# Recognition of a MerR-type helix-turn-helix protein by a minibinder

The starting design was a helical minibinder of 88 residues, modelled with its third helix lying against an HTH MerR-type domain-containing protein from Actinomycetota. Every structure and binding outcome described here came from computational prediction rather than measurement.

Target sequence: MAASRQVDLLEPIDLAEHLGKVELYLGQVCQIAGISKMQLDYWTNKAQIPTKGRKQRIYDIDALETVMLIKQAKDKGLNLGAAIDAARRFREQGPTAPRPEESV

Starting design: SLSKEERAKMVKELAEKMKKLKKKLESMSEKERKKWVKELAKKDPEVEPDDIFDLMHAVQTGKDPAVLNDERLIMHMRIVKLVERANQ

Co-folded model of the target and the binder:
């Protein structure tokens, strides 16, 4: 029997499966989305983005996606109000929307 | 929309005004900047606080105005001119 290699003990990790559990602070979201802390605070309040935390806001992956969609819409020329509406509509129709039949 | 010549002129003017604005912003605390944004937005109904935050972020990160689309370029120029009028 050929000697087993230590790398044969490993399997690929599906990072997408685990990213839904990620929680981010405001500064990390700003870095990812490429916006200032003042903008993110303003957007969070204006769009009523759900966050956690008492001393620091905590964004989950759904909140991060909402921020990134708003940023995308603004980069395409929409004002903030229109960008928020577009992000909400996209998430209601997009692949991240909850689907009862697709659960394993 | 802007012609090629109009855009080039606006990019040059905005770059110079952004340098001046950067120095002004560096002298201000975060609380002073928030108050300043609020007061500035009151002076022009076409300008929202978020438009001013966009400009401030571009100034603080050293963003080249040449990469902006025409709508952002026009709005940034509108705001820097508003700032100049407020300093009179």
């Amino acid at each position: 029997m050929a000697a087993s290699r230590q790398v044969d003990l490993l399997e690929p990790i599906d990072l997408a499966e685990h990213l839904g559990k990620v929680e981010l602070y405001l500064g990390q979201v700003c870095q990812i989305a490429g916006i200032s802390k003042m903008q993110l605070d303003y957007w969070t309040n204006k769009a009523q983005i759900p966050t956690k935390g008492r001393k620091q806001r905590i964004y989950d992956i759904d909140a991060l996606e909402t921020v990134m969609l708003i940023k995308q819409a603004k980069d395409k020329g929409l004002n903030l109000g229109a960008a928020i509406d577009a992000a909400r509509r996209f998430r209601e129709q997009g692949p991240t929307a909850p689907r009862p039949e697709e659960s394993v | 929309s802007l012609s090629k010549e109009e855009r080039a002129k606006m990019v040059k003017e905005l770059a110079e005004k952004m340098k001046k604005l950067k120095k002004k912003l560096e002298s201000m605390s975060e609380k002073e900047r928030k108050k300043w944004v609020k007061e500035l937005a009151k002076k022009d109904p076409e300008v929202e606080p978020d438009d001013i935050f966009d400009l401030m972020h571009a100034v603080q990160t050293g963003k080249d105005p040449a990469v902006l689309n025409d709508e952002r370029l026009i709005m940034h120029m509108r705001i820097v001119k508003l700032v100049e009028r407020a300093n009179q």

On binder helix 3, P49 and F53 lay against the target's Y42, with F53 also covering M38 and Q39, while H57 rested on target I35 and S36. The binder's D50 and D54 each hydrogen-bonded to target Q39 and formed a salt bridge with K74, and D50 also reached target Y42, W43 and L80. On one flank, E30, R33 and K34 of helix 2 met target M38. On the other, N69 in a binder loop and R72 in helix 4 engaged target D75.

## Helix 3 and the target's M38, Q39 and Y42

Against the target, the D54H form was predicted to perform worse than the starting design. Aspartate had offered a hydrogen-bond acceptor to target Q39 and a negative charge to K74. The bulkier, mostly neutral histidine only grazed them, and binder R72 also lost its salt bridge to target D75. The starting sequence remained the working design.

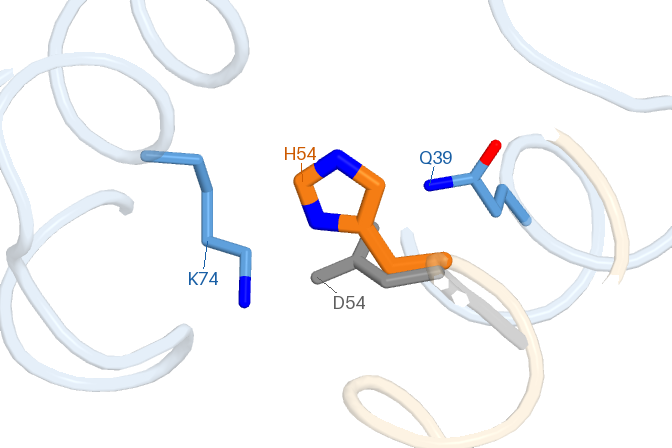
The D54H swap beside target Q39 and K74, with the old side chain in gray, the new one in orange and target residues in blue. Only one of the repeated predictions is pictured each time, with dashes for its possible hydrogen bonds; a bond that most other predictions lack is treated as absent in the text.

The F53Y variant probably bound about as strongly as the working design, according to the prediction. Tyrosine kept the ring's contacts with target M38, Q39 and Y42, and its hydroxyl added none. The salt bridge from binder D54 to target K74 disappeared without evident cost. The swap was not kept.

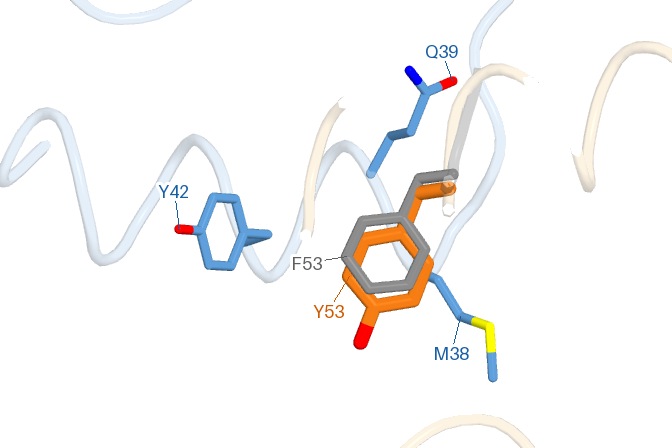
F53Y with target M38, Q39 and Y42.

When the binder took on E30M, D54G, H57T and E71H together, the computed result was a loss of binding. M30 still met target M38, T57 hydrogen-bonded to target S36 and Q39, and H71 settled against target G77. Glycine, however, gave up the polar contacts of D54, although binder D51 picked up target K74. That sacrifice may have outweighed the gains, but no swap was isolated, and all were dropped.

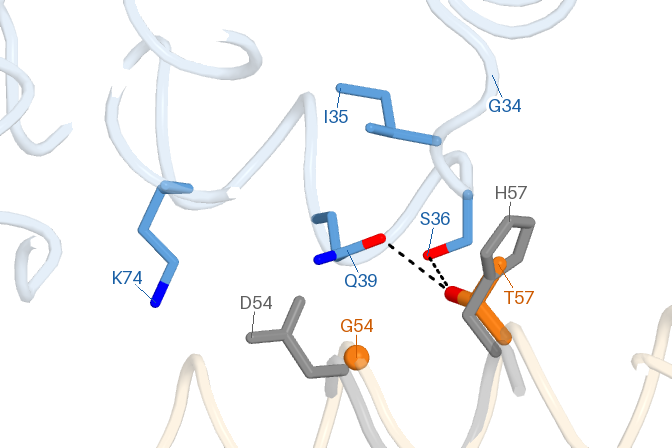
H57T and D54G with target I35, S36, Q39 and K74.

With M56V in the binder, the complex was expected to be less stable. Both side chains merely brushed target M38, so the contacts did not explain the loss. Valine's low preference for helices may have contributed. Methionine stayed.

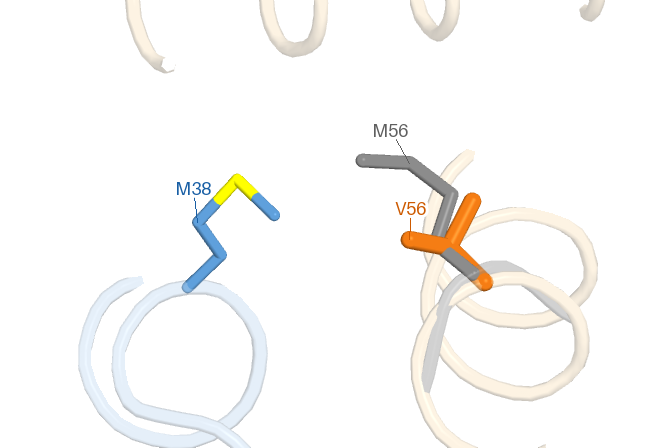
M56V beside target M38.

## Helix 4 and the target's K74 to G77

The R72T form performed on a par with the working design in the prediction. Arginine had paired with target D75 while sitting near the target's positive K71 and K74, whereas threonine made no lasting contact. Losing attraction and repulsion together may have left the balance unchanged. The swap was set aside.

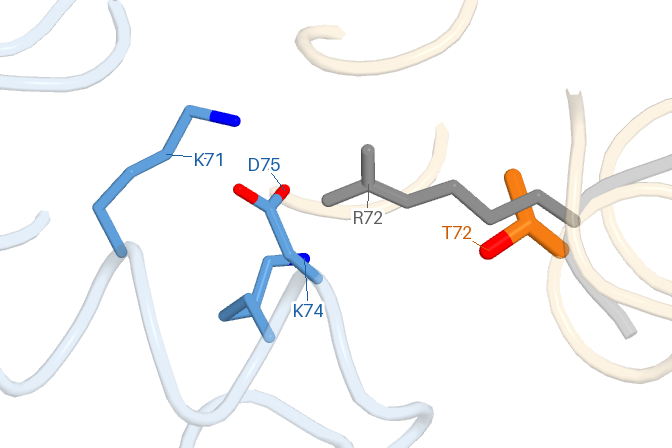
R72T with target K71, K74 and D75.

The E71S variant was predicted to bind about as strongly as the working design. Either residue only skimmed target G77. Binder D54 lost its salt bridge and binder R72 its unfavorable closeness to target K74, with no evident net effect. Glutamate was retained.

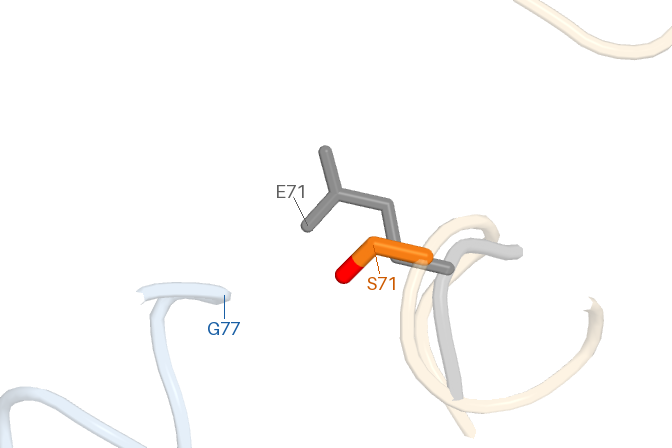
E71S beside target G77.

## The central patch and its surroundings

Giving the binder F53I brought a predicted improvement in binding. Isoleucine touched the same target residues as phenylalanine, namely M38, Q39 and Y42. Meanwhile binder E30 and R33 eased away from target M38, and D50 lost its close packing with target W43. With no new partner to explain the gain, one possibility is that a smaller, branched hydrophobe fitted this patch better than either aromatic ring. This became the working design.

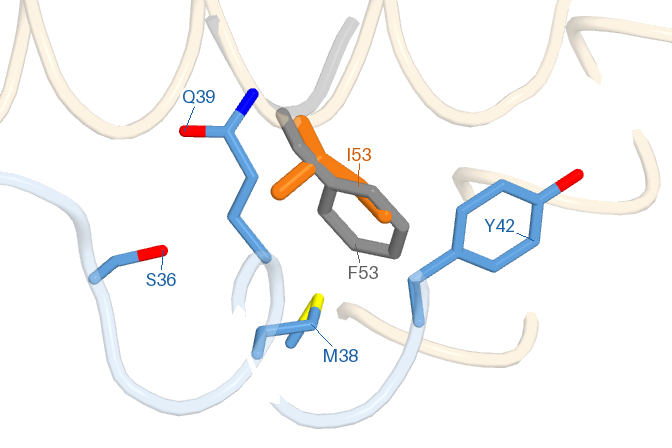
F53I among target S36, M38, Q39 and Y42.

Once the binder acquired V80I, the modelled complex was about as stable as before. Neither residue at this helix 4 position held a contact with the target, and the swap was not carried forward.

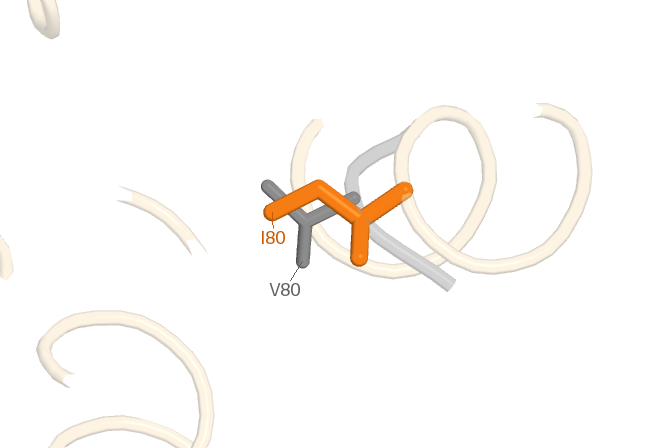
V80I, with no target residue near enough to be drawn.

## The flanks facing the target's K76 and M38

Against the target, the form carrying R33K, V67T, N69L and R72H was predicted to outperform the working design. K33 stayed at the fringe of target M38, and position 67 remained out of contact. L69 traded a hydrogen bond with the backbone of target D75 for packing against K76, whose long hydrocarbon stem can suit a leucine. H72 replaced arginine's mixed charge interactions with a hydrogen bond to the backbone of target K74 and packing against D75. Binder D54 also re-established its original links to target Q39 and K74. This design alone could not apportion the credit, and all four swaps entered the working design.

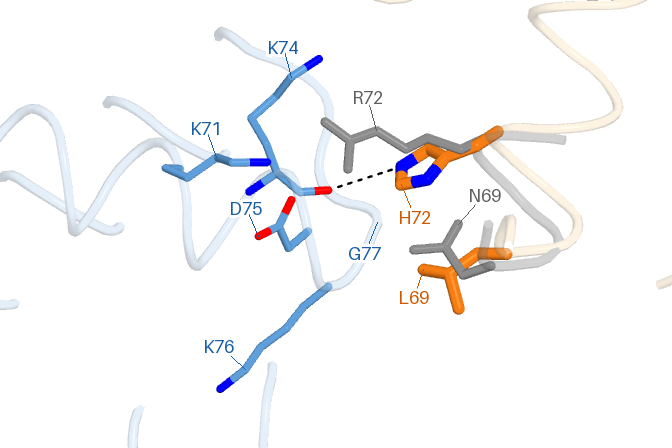
R72H and N69L with target K71, K74, D75, K76 and G77.

By the prediction, the M56K variant probably bound far less strongly. Methionine by then lay firmly against target M38. Lysine kept that contact, though binder H72 slipped off target D75. A charge beside a nonpolar side chain may have been costly, and together with the valine result this suggested a preference for a long, uncharged residue. The swap was rejected.

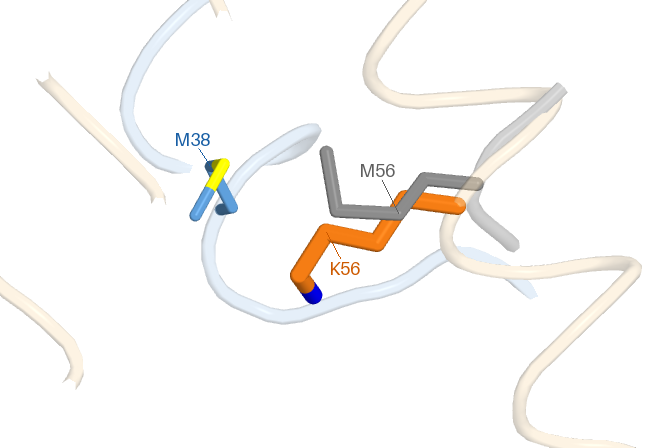
M56K beside target M38.

When the binder took on the reversion K33R, the result was essentially no change in computed binding. Both residues made only glancing contact with target M38, which suggested that R33K had added little to the earlier gain. Lysine stayed.

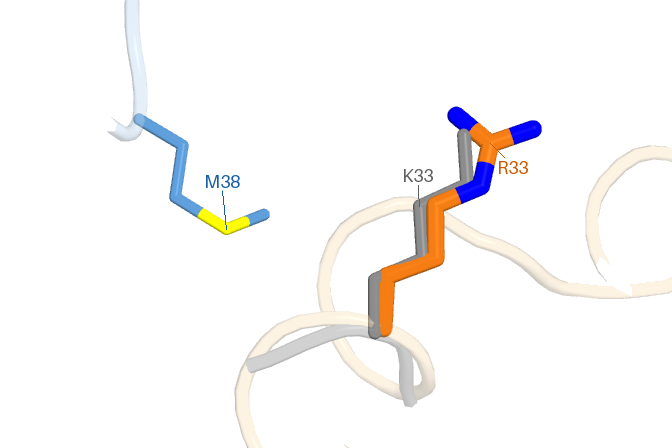
K33R beside target M38.

With the reversion L69N, the complex was expected to be far less stable. Leucine's packing against target K76 gave way to faint contacts with D75, K76 and G77, and asparagine did not recover its original hydrogen bond. This single swap showed that L69 mattered in the working design, where it remained.

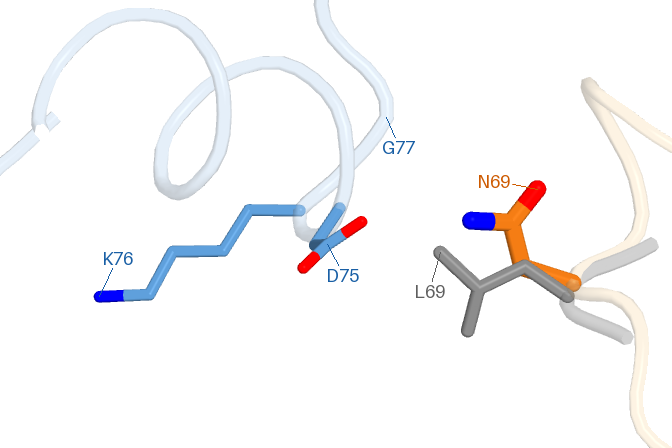
L69N with target D75, K76 and G77.

## The polar positions of helices 2 and 3

The form combining K34W, D50N, D54T and H57T performed far worse than the working design in the prediction. It could not be placed reliably on the target, so its new contacts were unknown. Removing both carboxylates that had paired with target K74 was a plausible cause, but the swaps facing target M38, I35 and S36 could also have contributed. None was kept.

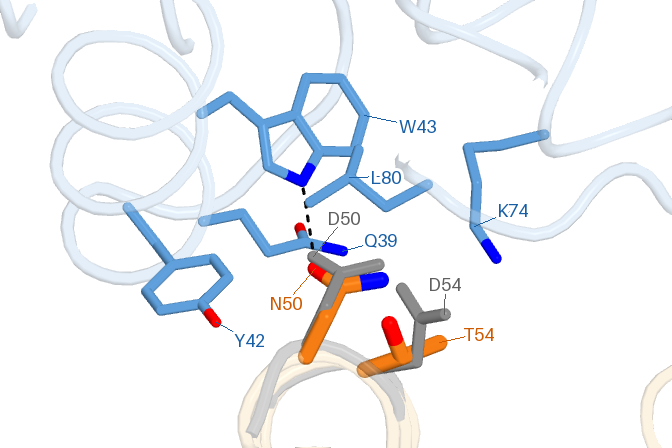
D50N and D54T with target Q39, Y42, W43, K74 and L80.

The D54W variant was predicted to bind far less strongly. Tryptophan hardly reached target Q39 and could not pair with K74, which turned to binder D51. Elsewhere, binder H57, L69 and H72 lost contacts with target I35, K76 and the K74 backbone, respectively, as though the large ring had unseated the binder. Aspartate was retained.

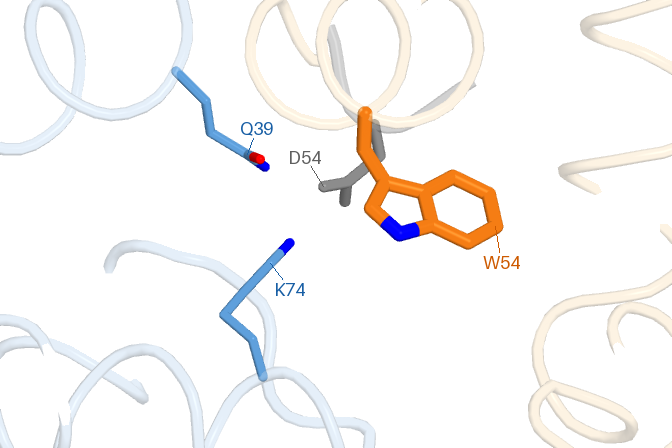
D54W with target Q39 and K74.

Introducing Q60E into the binder improved the modelled binding. Neither glutamine nor glutamate made a persistent target contact. Binder H57 gained packing against target Q39, while D50 lost its hydrogen bond to that residue and H72 its packing against target D75. These shifts gave no clear explanation, although longer-range electrostatics or a small adjustment of helix 3 might have helped. The swap joined the working design.

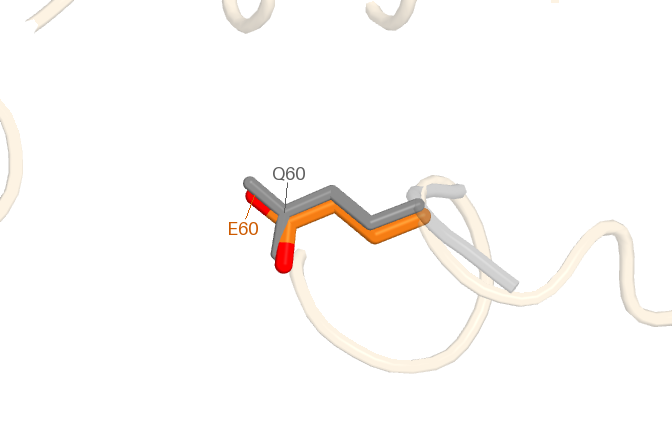
Q60E, with no target residue near enough to be drawn.

Once the binder acquired K33L, K34M, D50E and L69N, the computed complex was far less stable. L33 and M34 both lay against target M38, M34 also reached target Y42, and binder E30 gained a salt bridge to target K37. The longer E50 still touched target Y42 and L80 but lost aspartate's links to W43 and K74. N69 left the target, and binder H72 lost its hydrogen bond to the target backbone. Because L69N had been very damaging alone, the cost of D50E could not be separated out. The swaps were discarded.

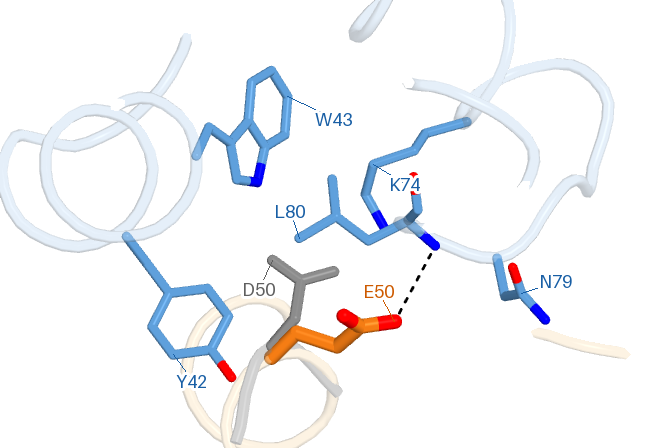
D50E with target Y42, W43, K74 and L80.

## The whole interface

The best design overall carried R33K, F53I, Q60E, V67T, N69L and R72H. It was predicted to bind far better than the starting design, and its interface was modelled with confidence.

Final design: SLSKEERAKMVKELAEKMKKLKKKLESMSEKEKKKWVKELAKKDPEVEPDDIIDLMHAVETGKDPATLLDEHLIMHMRIVKLVERANQ

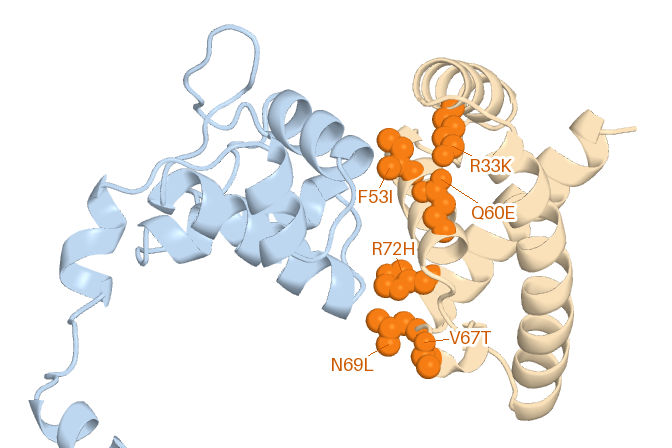
The final complex, with the target in pale blue, the binder in pale orange and the side chains that differ from the start as orange spheres.

The predictions favored an interface carried by binder helix 3, with nonpolar side chains over the target's M38 and Y42. Isoleucine did better than an aromatic ring at position 53, and methionine better than valine or lysine at 56. The binder's P49, K34 and H57 supplied further packing, though none was tested alone.

Beside this patch, the models favored short acidic side chains: D54 facing target Q39 and K74 and, on less direct evidence, D50 facing target W43 and K74. They also favored leucine at binder position 69 against target K76, and glutamate at 60 despite its lack of direct contact. H72 reached the target backbone, but its own contribution was unresolved, and single swaps at binder positions 33, 71 and 80 made little difference. The changes to avoid, by these predictions, were replacing D54 with a bulky ring, shortening or charging M56, and returning L69 to a polar asparagine.